Target: DUF6843 domain-containing protein from Bacillales (possibly a single domain of it): MLIVNSGSPDFRAINYYLPKEFEGCAVILYNQKDASPLTISNDKEIDIIFDENGFFKTSSPKDFGWQSEDDSGYHKANYFSGGTPLAKKDIHSHNSGSYGGDNAEDIQHESISVKTKDACQADLVINIIENNLK

Starting nanobody (VHH), with residues numbered sequentially along each chain: QVQLQESGGGLVQAGGSLRLSCAASGSLLSINATGWYRQAPGKEREFVATITTGGRTLYADSVKGRFTISRDNAKNTVYLQMNSLKPEDTAVYYCAVYVRNPDDPRTSTIYWGQGTQVTVSS

A model of the two together, with the target as the first chain:
């Protein structure tokens, strides 16, 4: 009899730590050579800790820690502000995409609209990314 | 006042291609960016792609690699080339033009087109 151990996920949840009283558009940049990599904690969780402006960058790819194709990308996401869990209603959107242009490297990113509906307008997201690439 | 002309929608078989166009006109426009959103029946409107006047692009993950946004500066027209279309791309596609506010140039007002239907059949 073969005991089949289904592959364990590399992580169970991603924790997004926003600053106290943050409101607006939070942005994550991936694949940034000068940034620290993501890590998986002993509890099998990934922590993303935003700075005062709601910005975070990492050298890790956006699919860091994703398992086989069977995972479909579904993972628990927990959101905090100043260490206190945010209500589900306070996260109006959480989107991912890529930024690019002529001769520019594609930059994988995520944007989170916190407490304000439509806080992450596309021109603002582009401006945030560009200001943090310098 | 901003006026938008959208074109290029229609019915296409899965795997096919369509090209959407959006031209913006009006006096004293200060356009930052032009892009596309889409709304399928029963769903919230979702972002598709945006291009700035400087040529920087932003794509949603769901369309990256299949859709290409481009700008013809001579015609003030933005195009969305949609390749490898899937039934889940079926939606009304709205042009969105970001116009810099004259009283506060750090912010923009979004002007929306009337929308064009894209239907992808299997």
């Amino acid at each position: 009899m073969l005991i089949v151990n289904s592959g364990s996920p590399d992580f169970r949840a991603i924790n997004y730590y926003l600053p106290k009283e943050f409101e607006g558009c939070a942005v994550i940049l991936y694949n940034q050579k000068d940034a620290s990599p993501l890590t998986i904690s002993n509890d099998k969780e990934i922590d993303i800790i935003f700075d005062e402006n709601g910005f975070f960058k990492t050298s890790s790819p956006k699919d860091f820690g994703w398992q086989s194709e069977d995972d479909s990308g579904y993972h628990k996401a927990n959101y905090f502000s100043g260490g206190t869990p945010l209500a589900k209603k306070d996260i109006h959107s959480h989107n991912s995409g890529s930024y690019g242009g002529d001769n520019a490297e594609d930059i994988q990113h995520e944007s989170i609209s916190v407490k304000t509906k439509d806080a992450c307008q596309a021109d603002l997201v582009i401006n945030i990314i560009e200001n943090n690439l310098k | 006042q901003v006026q938008l002309q959208e074109s290029g929608g229609g019915l296409v078989q899965a795997g096919g291609s369509l090209r959407l166009s959006c031209a913006a006109s009006g006096s004293l426009l200060s356009i930052n960016a032009t892009g596309w959103y889409r709304q399928a029946p029963g769903k919230e409107r979702e972002f598709v792609a945006t291009i700035t006047t400087g040529g920087r692009t932003l794509y949603a993950d769901s369309v990256k690699g299949r859709f290409t946004i481009s700008r013809d500066n001579a015609k003030n027209t933005v195009y969305l080339q949609m390749n490898s279309l899937k039934p889940e791309d079926t939606a009304v596609y709205y042009c969105a033009v970001y116009v810099r506010n004259p009283d506060d140039p750090r912010t923009s007002t979004i002007y929306w087109g009337q929308g064009t239907q894209v239907t992808v059949s299997s």

All structures and binding effects here are computed predictions, not experimental measurements.

## Variant 1: Y98I

Y98I, in the nanobody's CDR3, underperforms the starting design by a wide margin in silico. The original Tyr98 rests against Asp123 in a target helix, whereas the isoleucine variant cannot be placed reliably on the target. A branched aliphatic group may be a poor substitute for a flat, polarizable ring beside this acidic residue. The starting design remains the baseline.

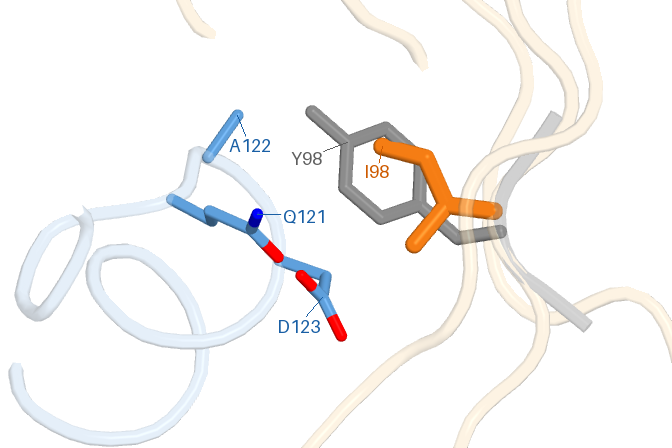
Y98I beside target Gln121, Ala122 and Asp123, with the old side chain in gray, the new one in orange and target residues in blue. Only one of the repeated predictions is pictured each time, with dashes for its possible hydrogen bonds; only those that persist from model to model count as bonds in the text.

## Variant 2: S108N

S108N, also in CDR3, is predicted to be highly damaging and is dropped. The binder's Ser108 hydrogen-bonds to target Asp123, and with asparagine no dependable binding arrangement emerges. An amide can also donate a hydrogen bond, so the short reach and small size of the serine hydroxyl may be what matters.

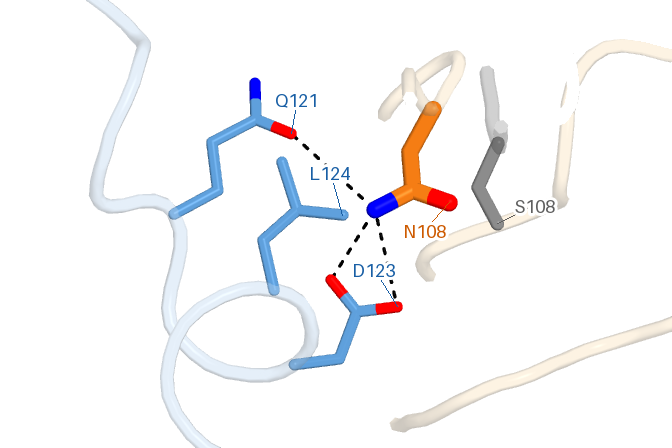
S108N with target Gln121, Asp123 and Leu124.

## Variant 3: T53R

With T53R in CDR2, the design comes out far behind in the prediction. The binder's Thr53 has no persistent contact with the target, yet arginine leaves the placement of the whole nanobody uncertain. The contacts do not explain this, though a long, charged side chain might disturb the loop itself. Thr53 stays.

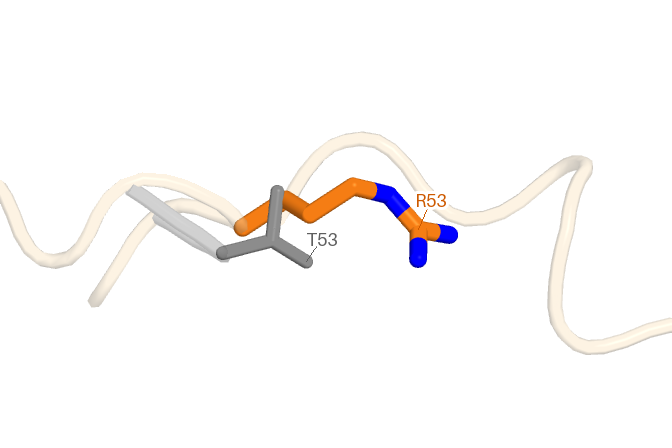
T53R, with no target residue near enough to be drawn.

## Variant 4: G55N

G55N, in CDR2, outperforms the baseline in silico. The binder's Gly55 only grazes the target's Gly100, Gly101 and Asp102, where a strand runs into a loop. Asn55 lies against Asp102 and hydrogen-bonds to it.

The gain plausibly comes from offering a polar partner to an acidic residue that glycine could hardly reach. Asparagine also adopts many of the turn conformations open to glycine, which may help it fit. G55N joins the baseline.

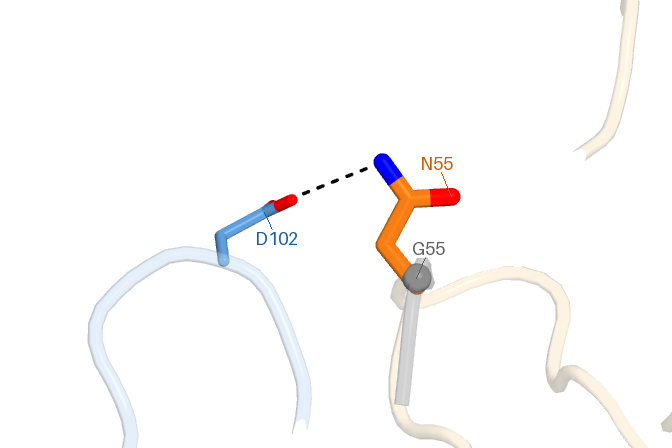
G55N next to target Asp102.

## Variant 5: Y98K

The modelled interaction gets weaker with Y98K. Although lysine could in principle form a salt bridge with target Asp123, it makes no lasting target contact, and the tyrosine's contact with that residue is gone. The nanobody also shifts, separating its Thr50 from target Ala122 and its Thr52 from target Ile126, and breaking the salt bridge from its Arg56 to target Glu130.

This suggests that the ring helps seat the binder along the helix in a way that opposite charge alone cannot. The substitution is not kept.

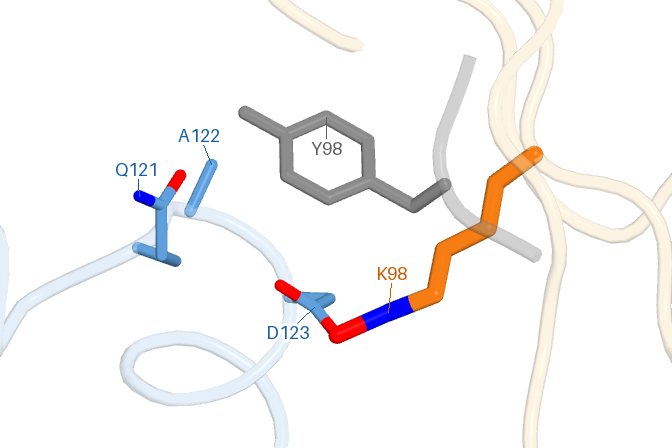
Y98K near target Gln121, Ala122 and Asp123.

## Variant 6: T50Y

T50Y, in CDR2, is expected to reduce affinity sharply. The binder's Thr50 sits against target Ala122, which is also touched by the binder's Phe47 and Leu58. With tyrosine, the prediction settles on no trustworthy complex. The likely reading is that this close-fitting spot has no room for a large ring. The baseline keeps threonine.

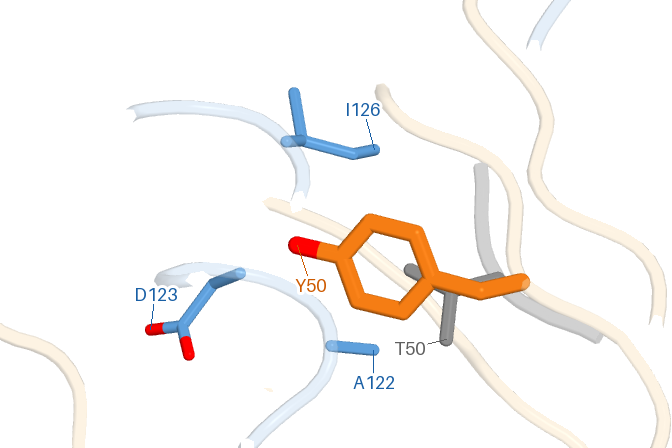
T50Y with target Ala122, Asp123 and Ile126.

## Variant 7: Y98D

Y98D falls far behind the baseline in the prediction and is set aside. The ring that lay against target Asp123 gives way to a short carboxylate, and the binding orientation becomes uncertain. Losing the ring is probably costly in itself, as with isoleucine and lysine, and repulsion between the two aspartates may add to the cost.

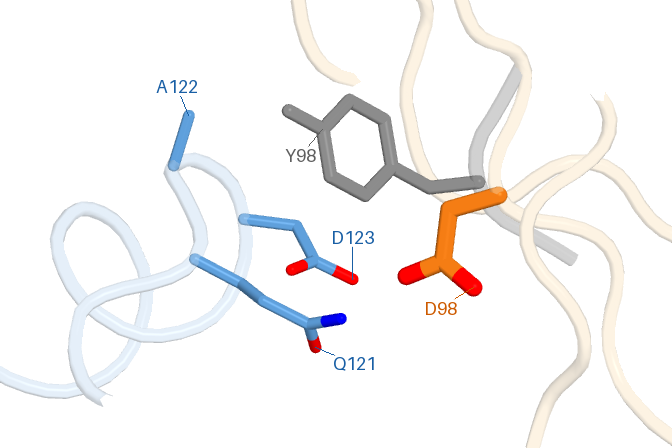
Y98D, superimposed on the earlier design's pose, with target Gln121, Ala122 and Asp123.

## Variant 8: I110N

I110N, in CDR3, underperforms in silico. The binder's Ile110 leans on target Gln121, just before the helix, and Asn110 replaces that contact with a hydrogen bond to the same residue. Amides can already bond well with water, so the new bond may not repay the loss of nonpolar contact. Ile110 is retained.

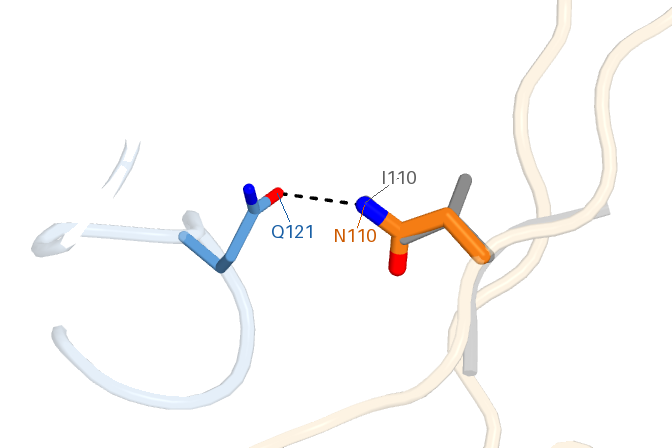
I110N beside target Gln121.

## Variant 9: S108Y

The modelled interaction becomes much weaker with S108Y. In place of a complex with binder Ser108 hydrogen-bonded to target Asp123, there is no well-defined arrangement. Tyrosine keeps a hydroxyl but carries it much farther from the backbone. Taken with S108N, this suggests that the position needs a compact donor, and serine stays.

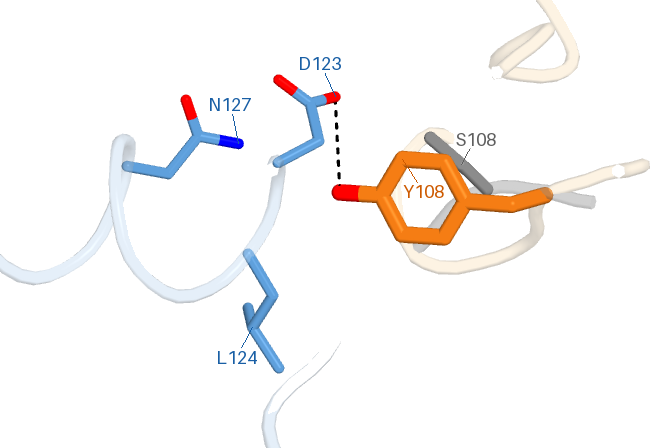
S108Y with target Asp123, Leu124 and Asn127.

## Variant 10: T57Y

T57Y, in CDR2, is expected to enhance affinity greatly. The binder's Thr57 pairs backbone to backbone with target Gly100 and makes a further hydrogen bond to that residue's backbone. Tyr57 gives up the latter but keeps the pairing, lies across target Gly100 and Gly101, and hydrogen-bonds to target Asp106.

Glycines have no side chain, so they leave a flat stretch of backbone that an aromatic ring can cover. Tyrosine probably suits the site because it does this while extending a hydroxyl toward a carboxylate. The baseline now carries G55N/T57Y.

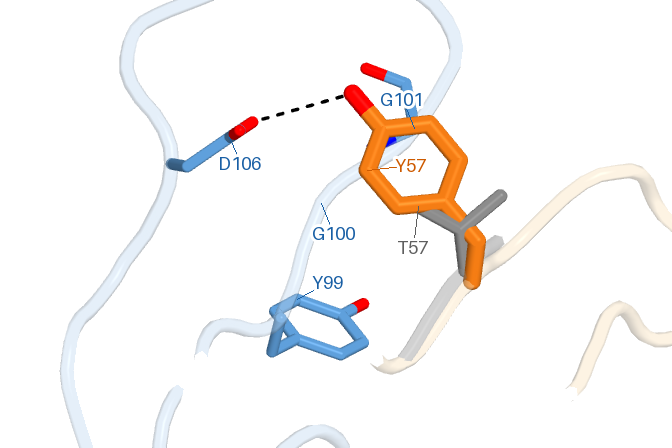
T57Y with target Tyr99, Gly100, Gly101 and Asp106.

## Variant 11: Y98G

Y98G is predicted to be severely damaging. Glycine retains only a glancing contact with target Asp123, and the binder's Asn32 loses a hydrogen bond to that same residue. New contacts appear, from binder Arg100 to target Asn127 and from binder Ser108 to target Leu124, but evidently do not compensate.

Branched, basic, acidic and absent side chains all fare worse than tyrosine here, consistent with a need for the ring's shape against the helix. Tyr98 stays.

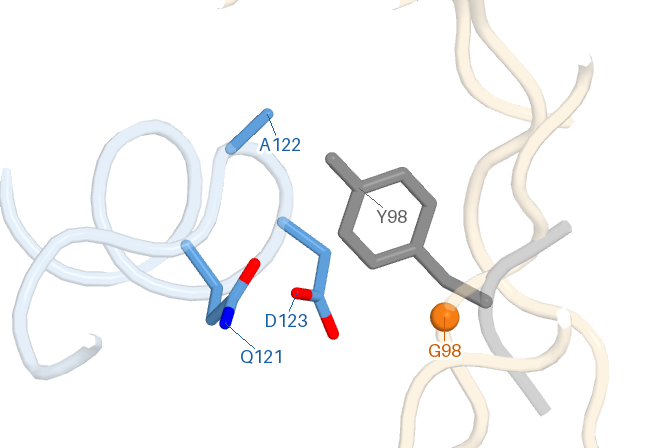
Y98G near target Gln121, Ala122 and Asp123.

## Variant 12: T52L

T52L, in CDR2, underperforms heavily in silico and is discarded. The binder's Thr52 touches Ile126 on the target helix. Leucine might seem a natural partner for isoleucine, but the variant has no convincing docked position. Its greater bulk, or the loss of a polar group that could support the loop, may be responsible.

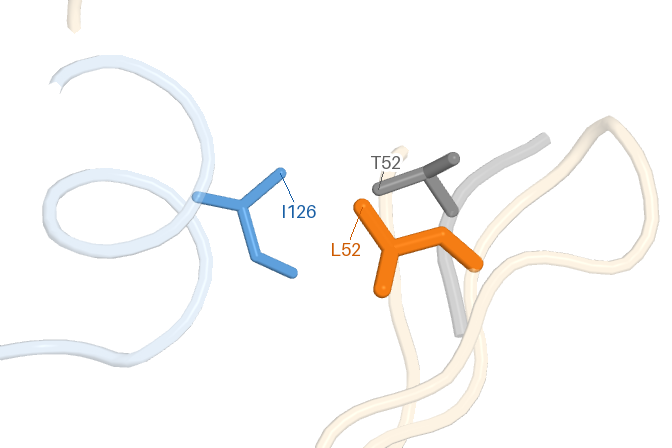
T52L beside target Ile126.

## Variant 13: R56N

R56N, in CDR2, is predicted to be tolerated, finishing about level with the baseline. The binder's Arg56 lies against target Tyr99 and forms salt bridges with target Asp102 and Glu130. Asn56 instead touches and hydrogen-bonds to both Tyr99 and Glu130. Elsewhere, binder Tyr57 loses its hydrogen bond to target Asp106, binder Leu58 leaves target His109, and binder Asp61 loses its backbone pairing with target Ser96.

Neutral hydrogen bonds apparently can stand in for the salt bridges, so positive charge seems dispensable here. With no predicted gain, the baseline keeps Arg56.

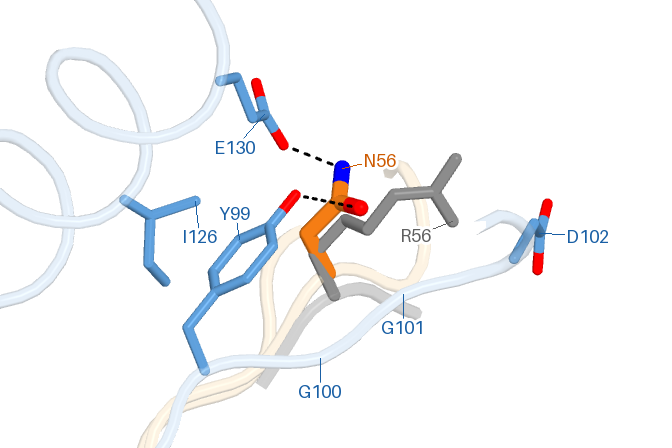
R56N among target Tyr99, Gly100, Gly101, Asp102, Ile126 and Glu130.

## Variant 14: Y59H

Y59H, in CDR2, leaves the modelled interaction essentially unchanged. Histidine preserves the backbone-to-backbone hydrogen bond that binder Tyr59 makes with Ser98 of the target strand, although the salt bridge from binder Lys64 to target Asp106 disappears. Because this position binds through its main chain, a smaller ring can apparently serve equally well. The substitution is not carried forward.

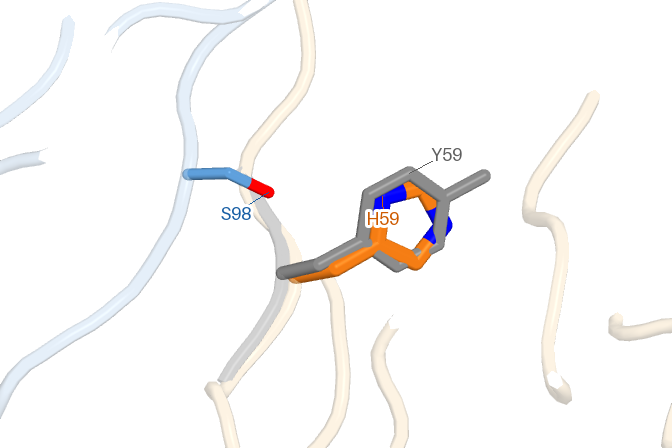
Y59H next to target Ser98.

## Variant 15: Y59W

Y59W comes out far behind in the prediction. The backbone bond to target Ser98 survives, and the binder gains a salt bridge from its Arg45 to target Asp118 and a hydrogen bond from its Lys64 to target Ser98. Binder Tyr57, however, loses its hydrogen bond to target Asp106.

That bond also disappears in the tolerated R56N, so the contacts do not fully explain the drop. The indole may be too bulky for a position that accepts tyrosine and histidine. Tyr59 stays.

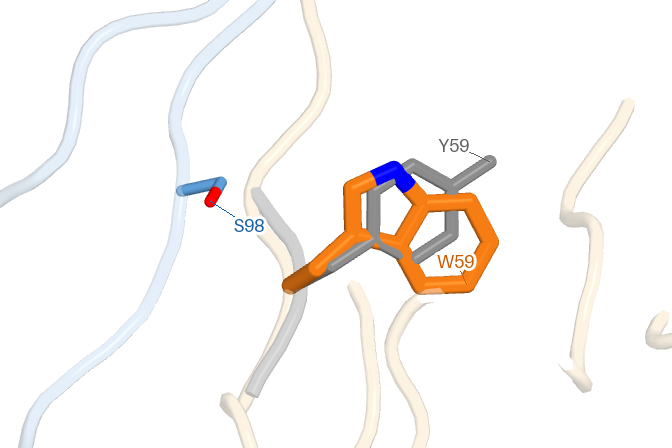
Y59W next to target Ser98.

## Variant 16: T52N

T52N, in CDR2, is predicted to be advantageous. Asn52 touches target Ile126 just as threonine does, while binder Leu58 loses contact with target His109 and binder Asp61 loses its backbone pairing with target Ser96. These changes do not account for the improvement.

Since asparagine and leucine are similar in shape but fare so differently, polarity may matter more here than size, perhaps by supporting the CDR2 loop. T52N enters the baseline.

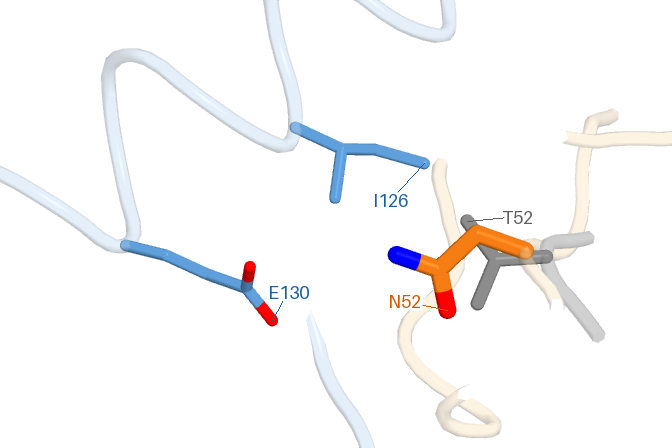
T52N with target Ile126 and Glu130.

## The resulting design

The best design carries T52N/G55N/T57Y. It far outperforms the starting nanobody in silico, and its interface is modelled with confidence.

Final sequence: QVQLQESGGGLVQAGGSLRLSCAASGSLLSINATGWYRQAPGKEREFVATINTGNRYLYADSVKGRFTISRDNAKNTVYLQMNSLKPEDTAVYYCAVYVRNPDDPRTSTIYWGQGTQVTVSS

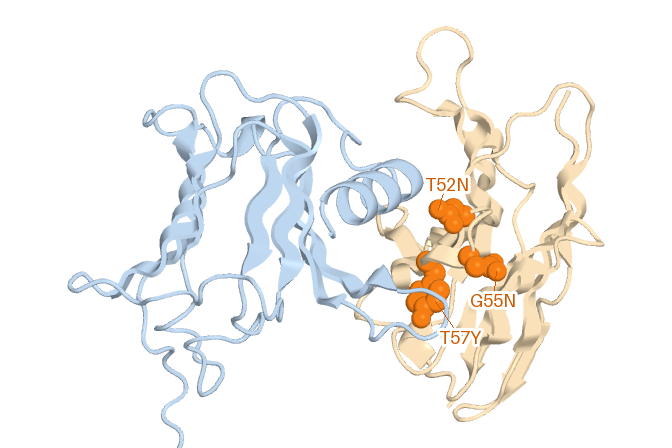
The whole final complex, with the target in pale blue, the binder in pale orange and the side chains that differ from the start as orange spheres.

## What the predictions favor against this target

The predictions favor a binder that holds both the target strand from Ser96 to Gly100 and the helix from Ala122 to Glu130. Along the strand, binder positions 57 and 59 supply backbone pairing. Tyrosine at 57 gives the largest predicted gain, covering target Gly100 and Gly101 and reaching target Asp106. Position 59 accepts tyrosine or histidine. Binder Asp61 and Lys64 add polar contacts and binder Leu58 spans strand and helix, though these positions are untested.

Against the helix, the preferred binder residues are a compact Thr50 beside the target's Ala122, a small polar Asn52 beside its Ile126, and Tyr98 with Ser108 at its Asp123. Nonpolar Ile110 is favored next to target Gln121. Binder position 56 can meet target Tyr99 and Glu130 with either arginine or asparagine. Asparagine is also preferred over glycine at binder position 55, although its bond to target Asp102 is not among the final model's contacts.

The predictions argue against replacing the binder's Tyr98 with a nonaromatic residue or enlarging its Ser108, and against tyrosine at 50, leucine at 52, arginine at 53, tryptophan at 59 and asparagine at 110. An added hydrogen bond or a seemingly complementary charge does not by itself improve predicted binding, and the favored side chains appear to be those that also fit the local shape.